# Editing a minibinder against a bacterial DUF2241 protein

The target is a bacterial DUF2241 domain-containing protein.

Target sequence: MSGIKDITQLLASMEPTLNPQAFVFCTSQSLTLEQAAALNPLGLFMEAEGITLILTREGAQAAGLDTSSDFRQITLTVHSSLEAVGLTAAIATELAQAGISANVVAAYYHDHIFIPAADAQRALTALTQLQQRSAQA

Starting binder sequence: SEEEEDEGLLRAAKSLLKSIPKAIVFLANNQKKYSKEKYKEINKILIKLYKITVDLIEKIKKNLKKKNYKEIKKELKKVKKEFKKLKKKLQ

Predicted structure:
Amino acid sequence: MSGIKDITQLLASMEPTLNPQAFVFCTSQSLTLEQAAALNPLGLFMEAEGITLILTREGAQAAGLDTSSDFRQITLTVHSSLEAVGLTAAIATELAQAGISANVVAAYYHDHIFIPAADAQRALTALTQLQQRSAQA
Amino acid sequence: SEEEEDEGLLRAAKSLLKSIPKAIVFLANNQKKYSKEKYKEINKILIKLYKITVDLIEKIKKNLKKKNYKEIKKELKKVKKEFKKLKKKLQ
Repeated sequence: MSGIKDITQLLASMEPTLNPQAFVFCTSQSLTLEQAAALNPLGLFMEAEGITLILTREGAQAAGLDTSSDFRQITLTVHSSLEAVGLTAAIATELAQAGISANVVAAYYHDHIFIPAADAQRALTALTQLQQRSAQA
Repeated sequence: SEEEEDEGLLRAAKSLLKSIPKAIVFLANNQKKYSKEKYKEINKILIKLYKITVDLIEKIKKNLKKKNYKEIKKELKKVKKEFKKLKKKLQ
């Protein structure tokens, strides 16, 4: 399945959706992949330094993992090609111009943007306005 | 009453859902305290109990309207007993 490749069409068609759950990014050098998967993470990355885990705040807290970070997730509902040029850059640029830090995960079907919780509503508003501008152009 | 029993079952299952992941992380952080064989045994059981606990929570939520918890209660007691034994092995 391929997604939309034209950045103008992607921006106009996206529907930014804010996940009501809070998330944390954790790392572990001790967990195996099997153990990490049992924690029911939203996602994980195998890195040279260990496993990065994206967990709900509640899940990380229950497991006794570090909860010092505090993120919210915005999902762009449009299907994008992993090879599509410019979507991630356009999103990151818009948020940076608004002074919002973003951690973008370009997954198979959607881009997911992890924003500090304090900025999440501003980020959602900024991306919604970007979508509206792009749809009107 | 059945509603008090339902809340008690859900509370017990949710308590396990918090405790078992903490034990998994503890085991991983203290791997050198155990032989390879003991570590693998404890790990296998912890992951099994967690998966059963998640399944039990889903069954409890589905059965709130049906109010038939006999088998769920029995299985939850087994998970609690096995987890209690396993916590002693982690010491």

All structures here, and the effect of each sequence change, are inferred by computation rather than measured.

## The middle and end of helix 1

The first mutant of the binder is P21Y+N29D, and its predicted effect on binding is unfavorable. In the parent sequence, the best design so far, helix 1 residues P21 and N29 pack on target A63 and hydrogen-bond to target S30, respectively. The edits add a large ring and a negative charge, but the mutant has no reliable pose to show which matters.

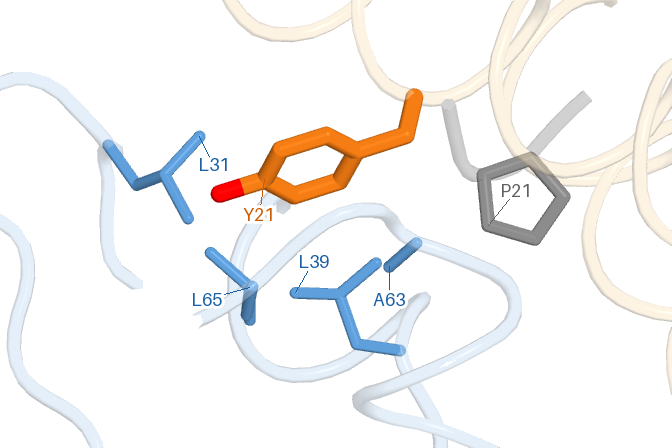
P21Y near target L31, L39, A63 and L65, with the old side chain gray, the new one orange and target residues blue. Each close-up shows one of several predicted models, with close polar atoms joined by dashes; the text follows the consensus of the predictions, so the two can differ.

The A28I+N29H mutant looks like a step backward in the prediction. Binder A28 rests against target loop residues S30 and L31, where a branched isoleucine may not fit, and histidine may miss asparagine's hydrogen bond. The binder's placement becomes uncertain.

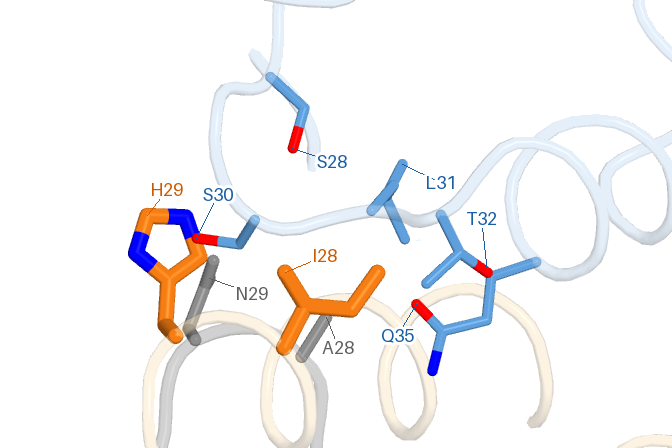
A28I+N29H overlaid on the parent's pose, near target S30, L31 and Q35.

With V25F+N43Y, the complex is predicted to form less readily. Binder V25 nestles among target L39, A63 and L65, while N43 on helix 2 packs on and hydrogen-bonds to target Q35. No clear pose emerges, perhaps because aromatic rings overfill these spaces.

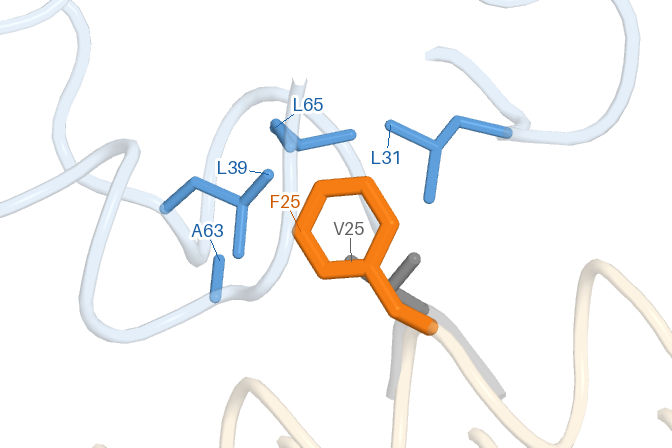
V25F overlaid on the parent's pose, near target L31, L39, A63 and L65.

All told, the K18A+K22R mutant is predicted to bind more strongly. On helix 1, position 18 gives up most of its packing on target A62. Position 22, whose lysine only grazed the target, now packs on target A63 and hydrogen-bonds to the backbone of target Q61 and A62. Arginine offers several donors, which plausibly suit the carbonyls exposed at this helix end. Binder P21 also gains packing on target L39, and binder Q31 bonds to the target S30 backbone. This mutant becomes the parent sequence.

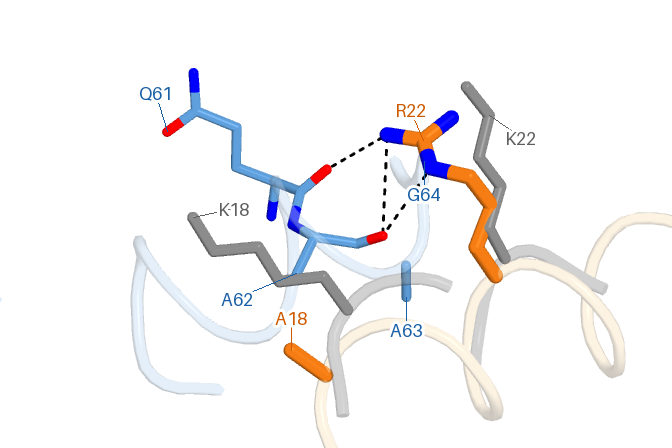
K18A+K22R beside target Q61, A62, A63 and G64.

## Where both helices meet target Q35 to L39

For N43S+Y50T, the predicted effect is strongly unfavorable. Both edits shorten side chains on helix 2: N43 holds target Q35, and Y50 packs on target A38 and hydrogen-bonds to its backbone. Serine and threonine are polar but may lack the reach, and the model finds no dependable pose.

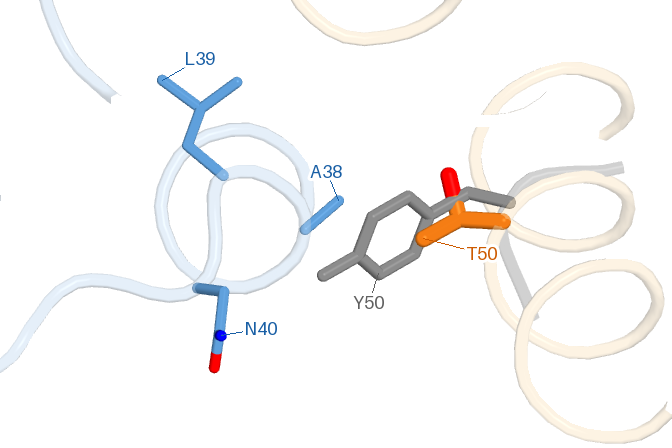
Y50T near target A38, L39 and N40.

Tried on the current parent sequence, P21Y+N29D looks like a large step backward in the model. Binder P21 now contacts both target L39 and A63, and N29 still bonds to target S30. The pose is again unresolved, so the new background does not rescue this pair.

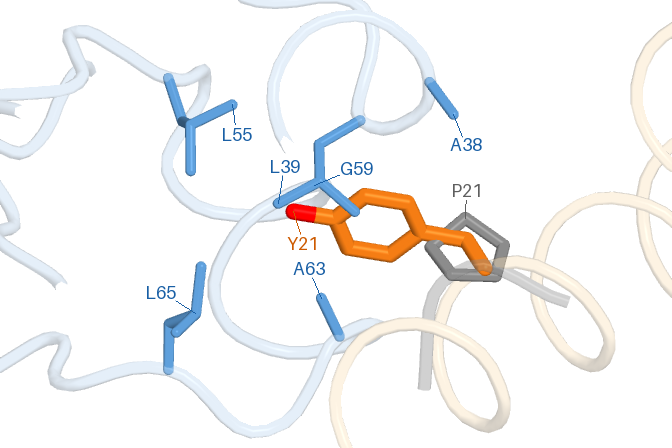
P21Y overlaid on the parent's pose, near target A38, L39, A63 and L65.

With A23G+N43S, the modelled complex forms far less readily. Binder A23 has no lasting target contact, but glycine tends to destabilize helices. Serine again replaces the amide that bonds to target Q35. Either could explain the lack of a settled pose.

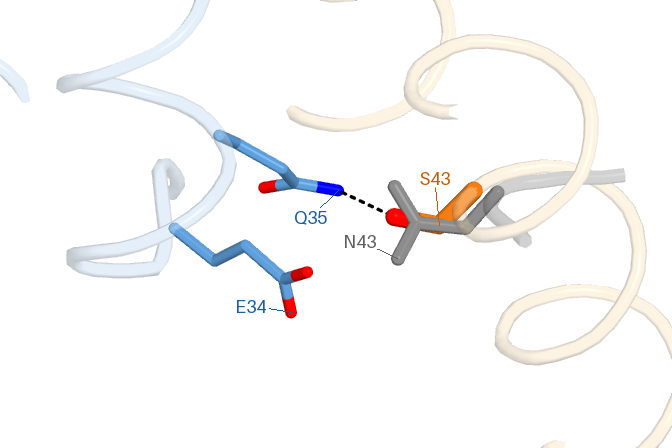
N43S near target E34 and Q35.

Overall, the P21Y+T53V mutant is expected to bind much more weakly. Binder T53, on helix 2, makes no regular contact with the target, which casts suspicion on the tyrosine. Its ring may lack room beside target L39 and A63 in this parent sequence, though no trustworthy pose is available to check.

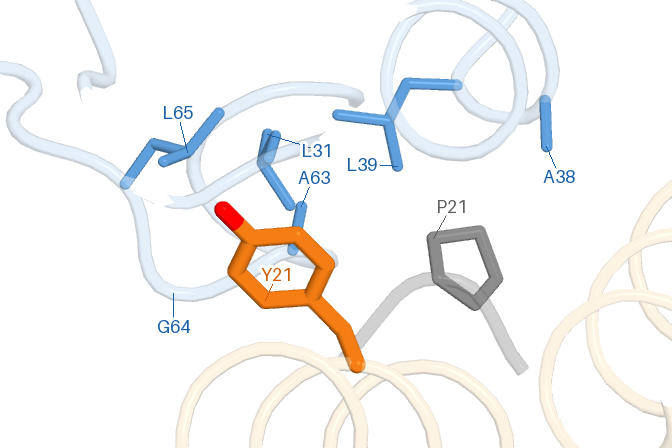
P21Y near target A38, L39, A63 and L65.

Next is N29P+I47V, with a strongly unfavorable predicted effect. Proline cannot reproduce the hydrogen bond from binder N29 to target S30 and may distort helix 1. Valine takes just one carbon from binder I47, which packs on target E34 from helix 2. Proline is the likelier cause, but the pose is too uncertain to tell.

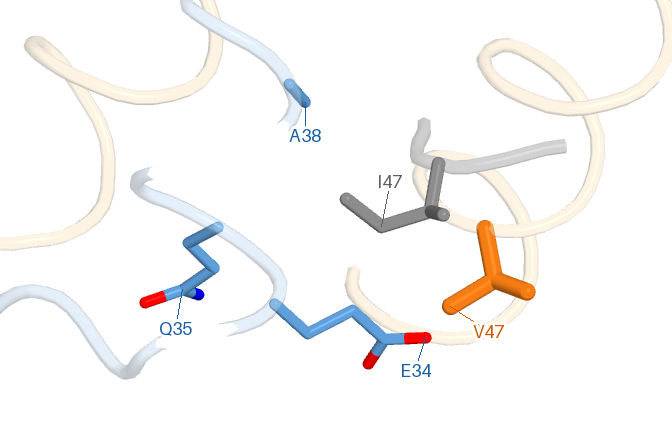
I47V overlaid on the parent's pose, near target E34, Q35 and A38.

Frankly, the I24H+N43K mutant looks like a major setback in the prediction. Binder I24 and N43 meet target Q35 from different helices. Replacing a hydrophobic side chain with a polar ring, and a short amide with a long cation, may disrupt both sides of that grip. No convincing pose remains.

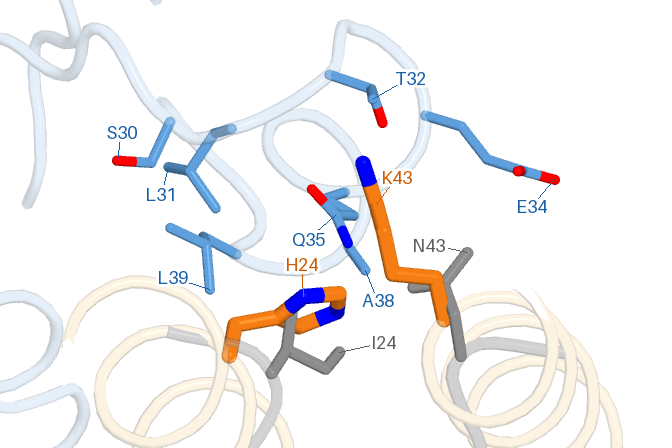
I24H+N43K overlaid on the parent's pose, around target L31, E34, Q35 and L39.

With P21Y+Y50A, the complex is predicted to form far more readily. Binder Y21 keeps proline's packing on target L39 and A63 and adds a hydrogen bond to the L39 backbone. Binder A50 only brushes target A38, giving up the old tyrosine's packing and hydrogen bond. Binder K14 gains a salt bridge to target E58, and binder A18 and I47 pack on target A62 and Q35, respectively, while binder Q31 loses its bond to target S30.

Every earlier P21Y mutant retains Y50, so one reading is that two tyrosines compete for space around target A38 and L39, and alanine makes room. Neither edit is tested alone. The pair is carried into the parent sequence.

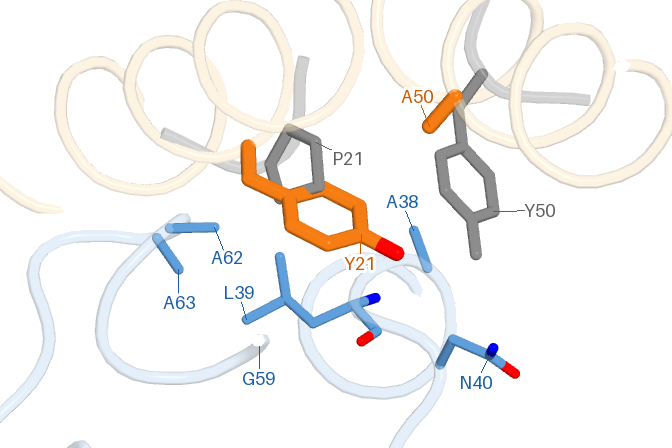
P21Y+Y50A around target A38, L39, A62 and A63.

On balance, the A28M+N43R mutant is predicted to bind much more weakly. Long side chains replace the binder's compact A28, against target S30 and L31, and N43, against target Q35. Crowding or the loss of the amide's hydrogen bond could explain why no firm pose is found.

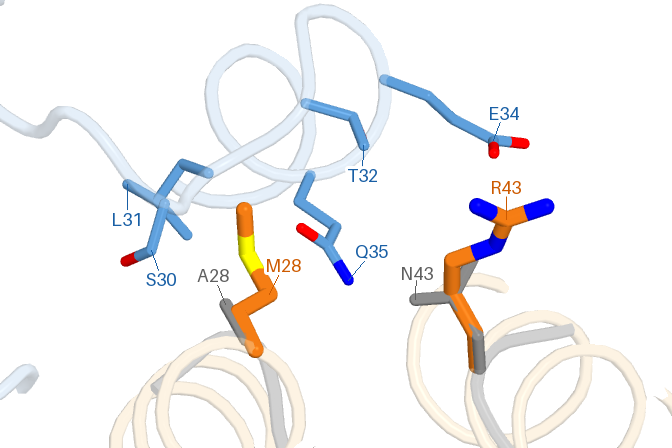
A28M+N43R overlaid on the parent's pose, near target S30, L31 and Q35.

## The rim near target E58 and N40

For L17R+K51R, the predicted effect is favorable. On helix 1, L17 has no stable target contact, whereas R17 forms a salt bridge with target E58. Position 51 on helix 2 stays out of contact with either side chain, so the new charge pairing is the likelier contributor. Binder Y21 also picks up packing on target A62 as binder R22 loses it. Both edits join the parent sequence.

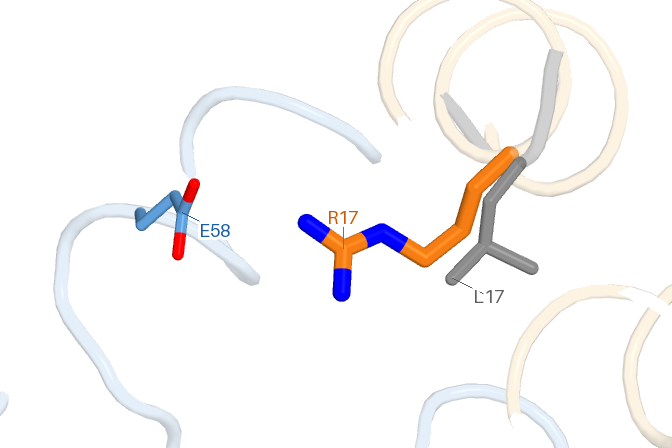
L17R beside target E58.

The V54N+I60L mutant looks like a wash in the model. On helix 2, V54 skims target N40, and N54 only skims target A38 and N40. Position 60 has no consistent contact before or after. Such marginal positions probably contribute little, and the parent sequence stays.

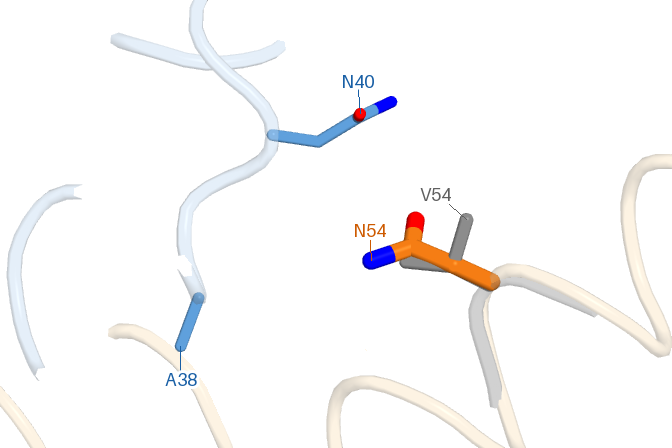
V54N near target A38 and N40.

## The packing around target L31 and Q35

With I24R+A28V, the modelled complex forms far less readily. Arginine brings a charge to where binder I24 packs on target Q35, and valine adds branching where binder A28 meets target S30 and L31. The model cannot place the mutant with confidence, as with the other enlargements of A28.

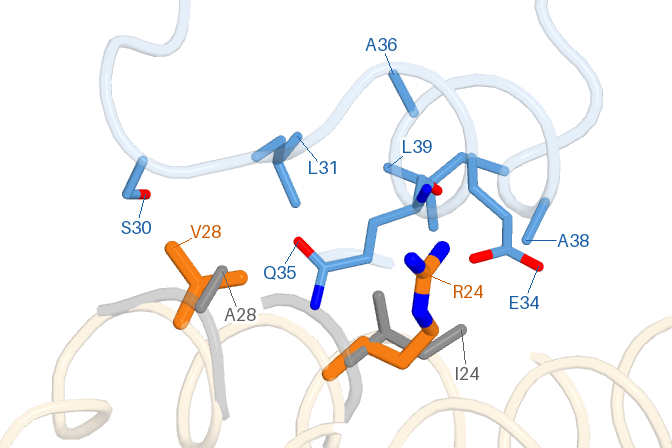
I24R+A28V overlaid on the parent's pose, near target S30, L31, Q35 and L39.

All told, the I24V+I47V mutant is predicted to bind about the same. Binder V24 keeps its packing on target Q35 and adds target L39. Binder V47 retains target E34 and A38 but loses Q35, while binder A50 now packs on target A38. Slightly smaller hydrophobic side chains seem tolerated, which further implicates proline in N29P+I47V. The parent sequence is unchanged.

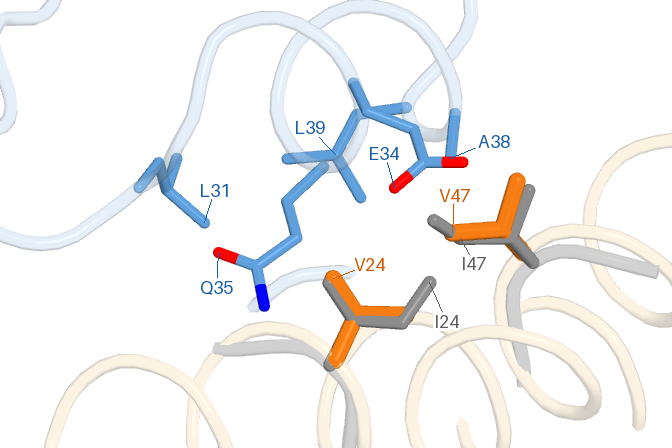
I24V+I47V near target E34, Q35, A38 and L39.

## The whole interface

The best design carries L17R+K18A+P21Y+K22R+Y50A+K51R. It has a confidently modelled interface and is predicted to bind far better than the start.

Final binder sequence: SEEEEDEGLLRAAKSLRASIYRAIVFLANNQKKYSKEKYKEINKILIKLARITVDLIEKIKKNLKKKNYKEIKKELKKVKKEFKKLKKKLQ

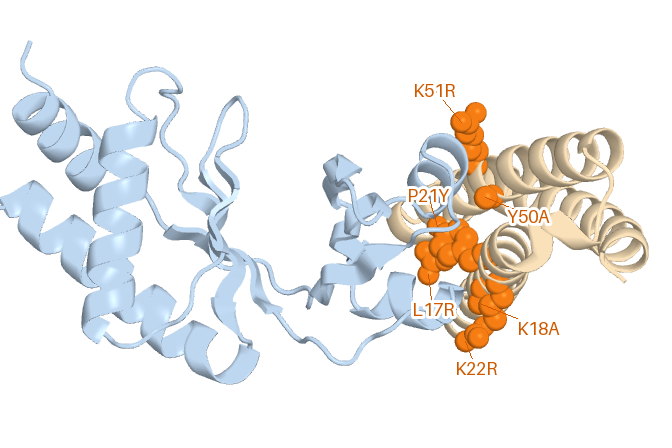
The final complex, with the target pale blue, the binder pale orange and side chains that differ from the start as orange spheres.

The predictions favor positive charge at binder positions 14 and 17, facing target E58, and arginine at 22 to bond with the backbone of target Q61 and A62. Nearby, they favor a small A18 against target A62 and Y21 across target L39, A62 and A63. That tyrosine helps only when paired with alanine at 50, so avoid combining it with Y50.

In the center, they favor compact hydrophobic side chains: isoleucine or valine at binder positions 24 and 47, against the target helix spanning E34 to L39, and valine at 25, against target L65. Binder Y39 and N43 supply hydrogen bonds to target Q35, while binder A28 and N29 fit the target loop at S30 and L31.

The predictions argue against enlarging binder positions 25 or 28, putting polar or charged residues at 24, or replacing N29 or N43. Every mutant with such an edit fares worse, although each carries two changes, so the individual causes remain inferences.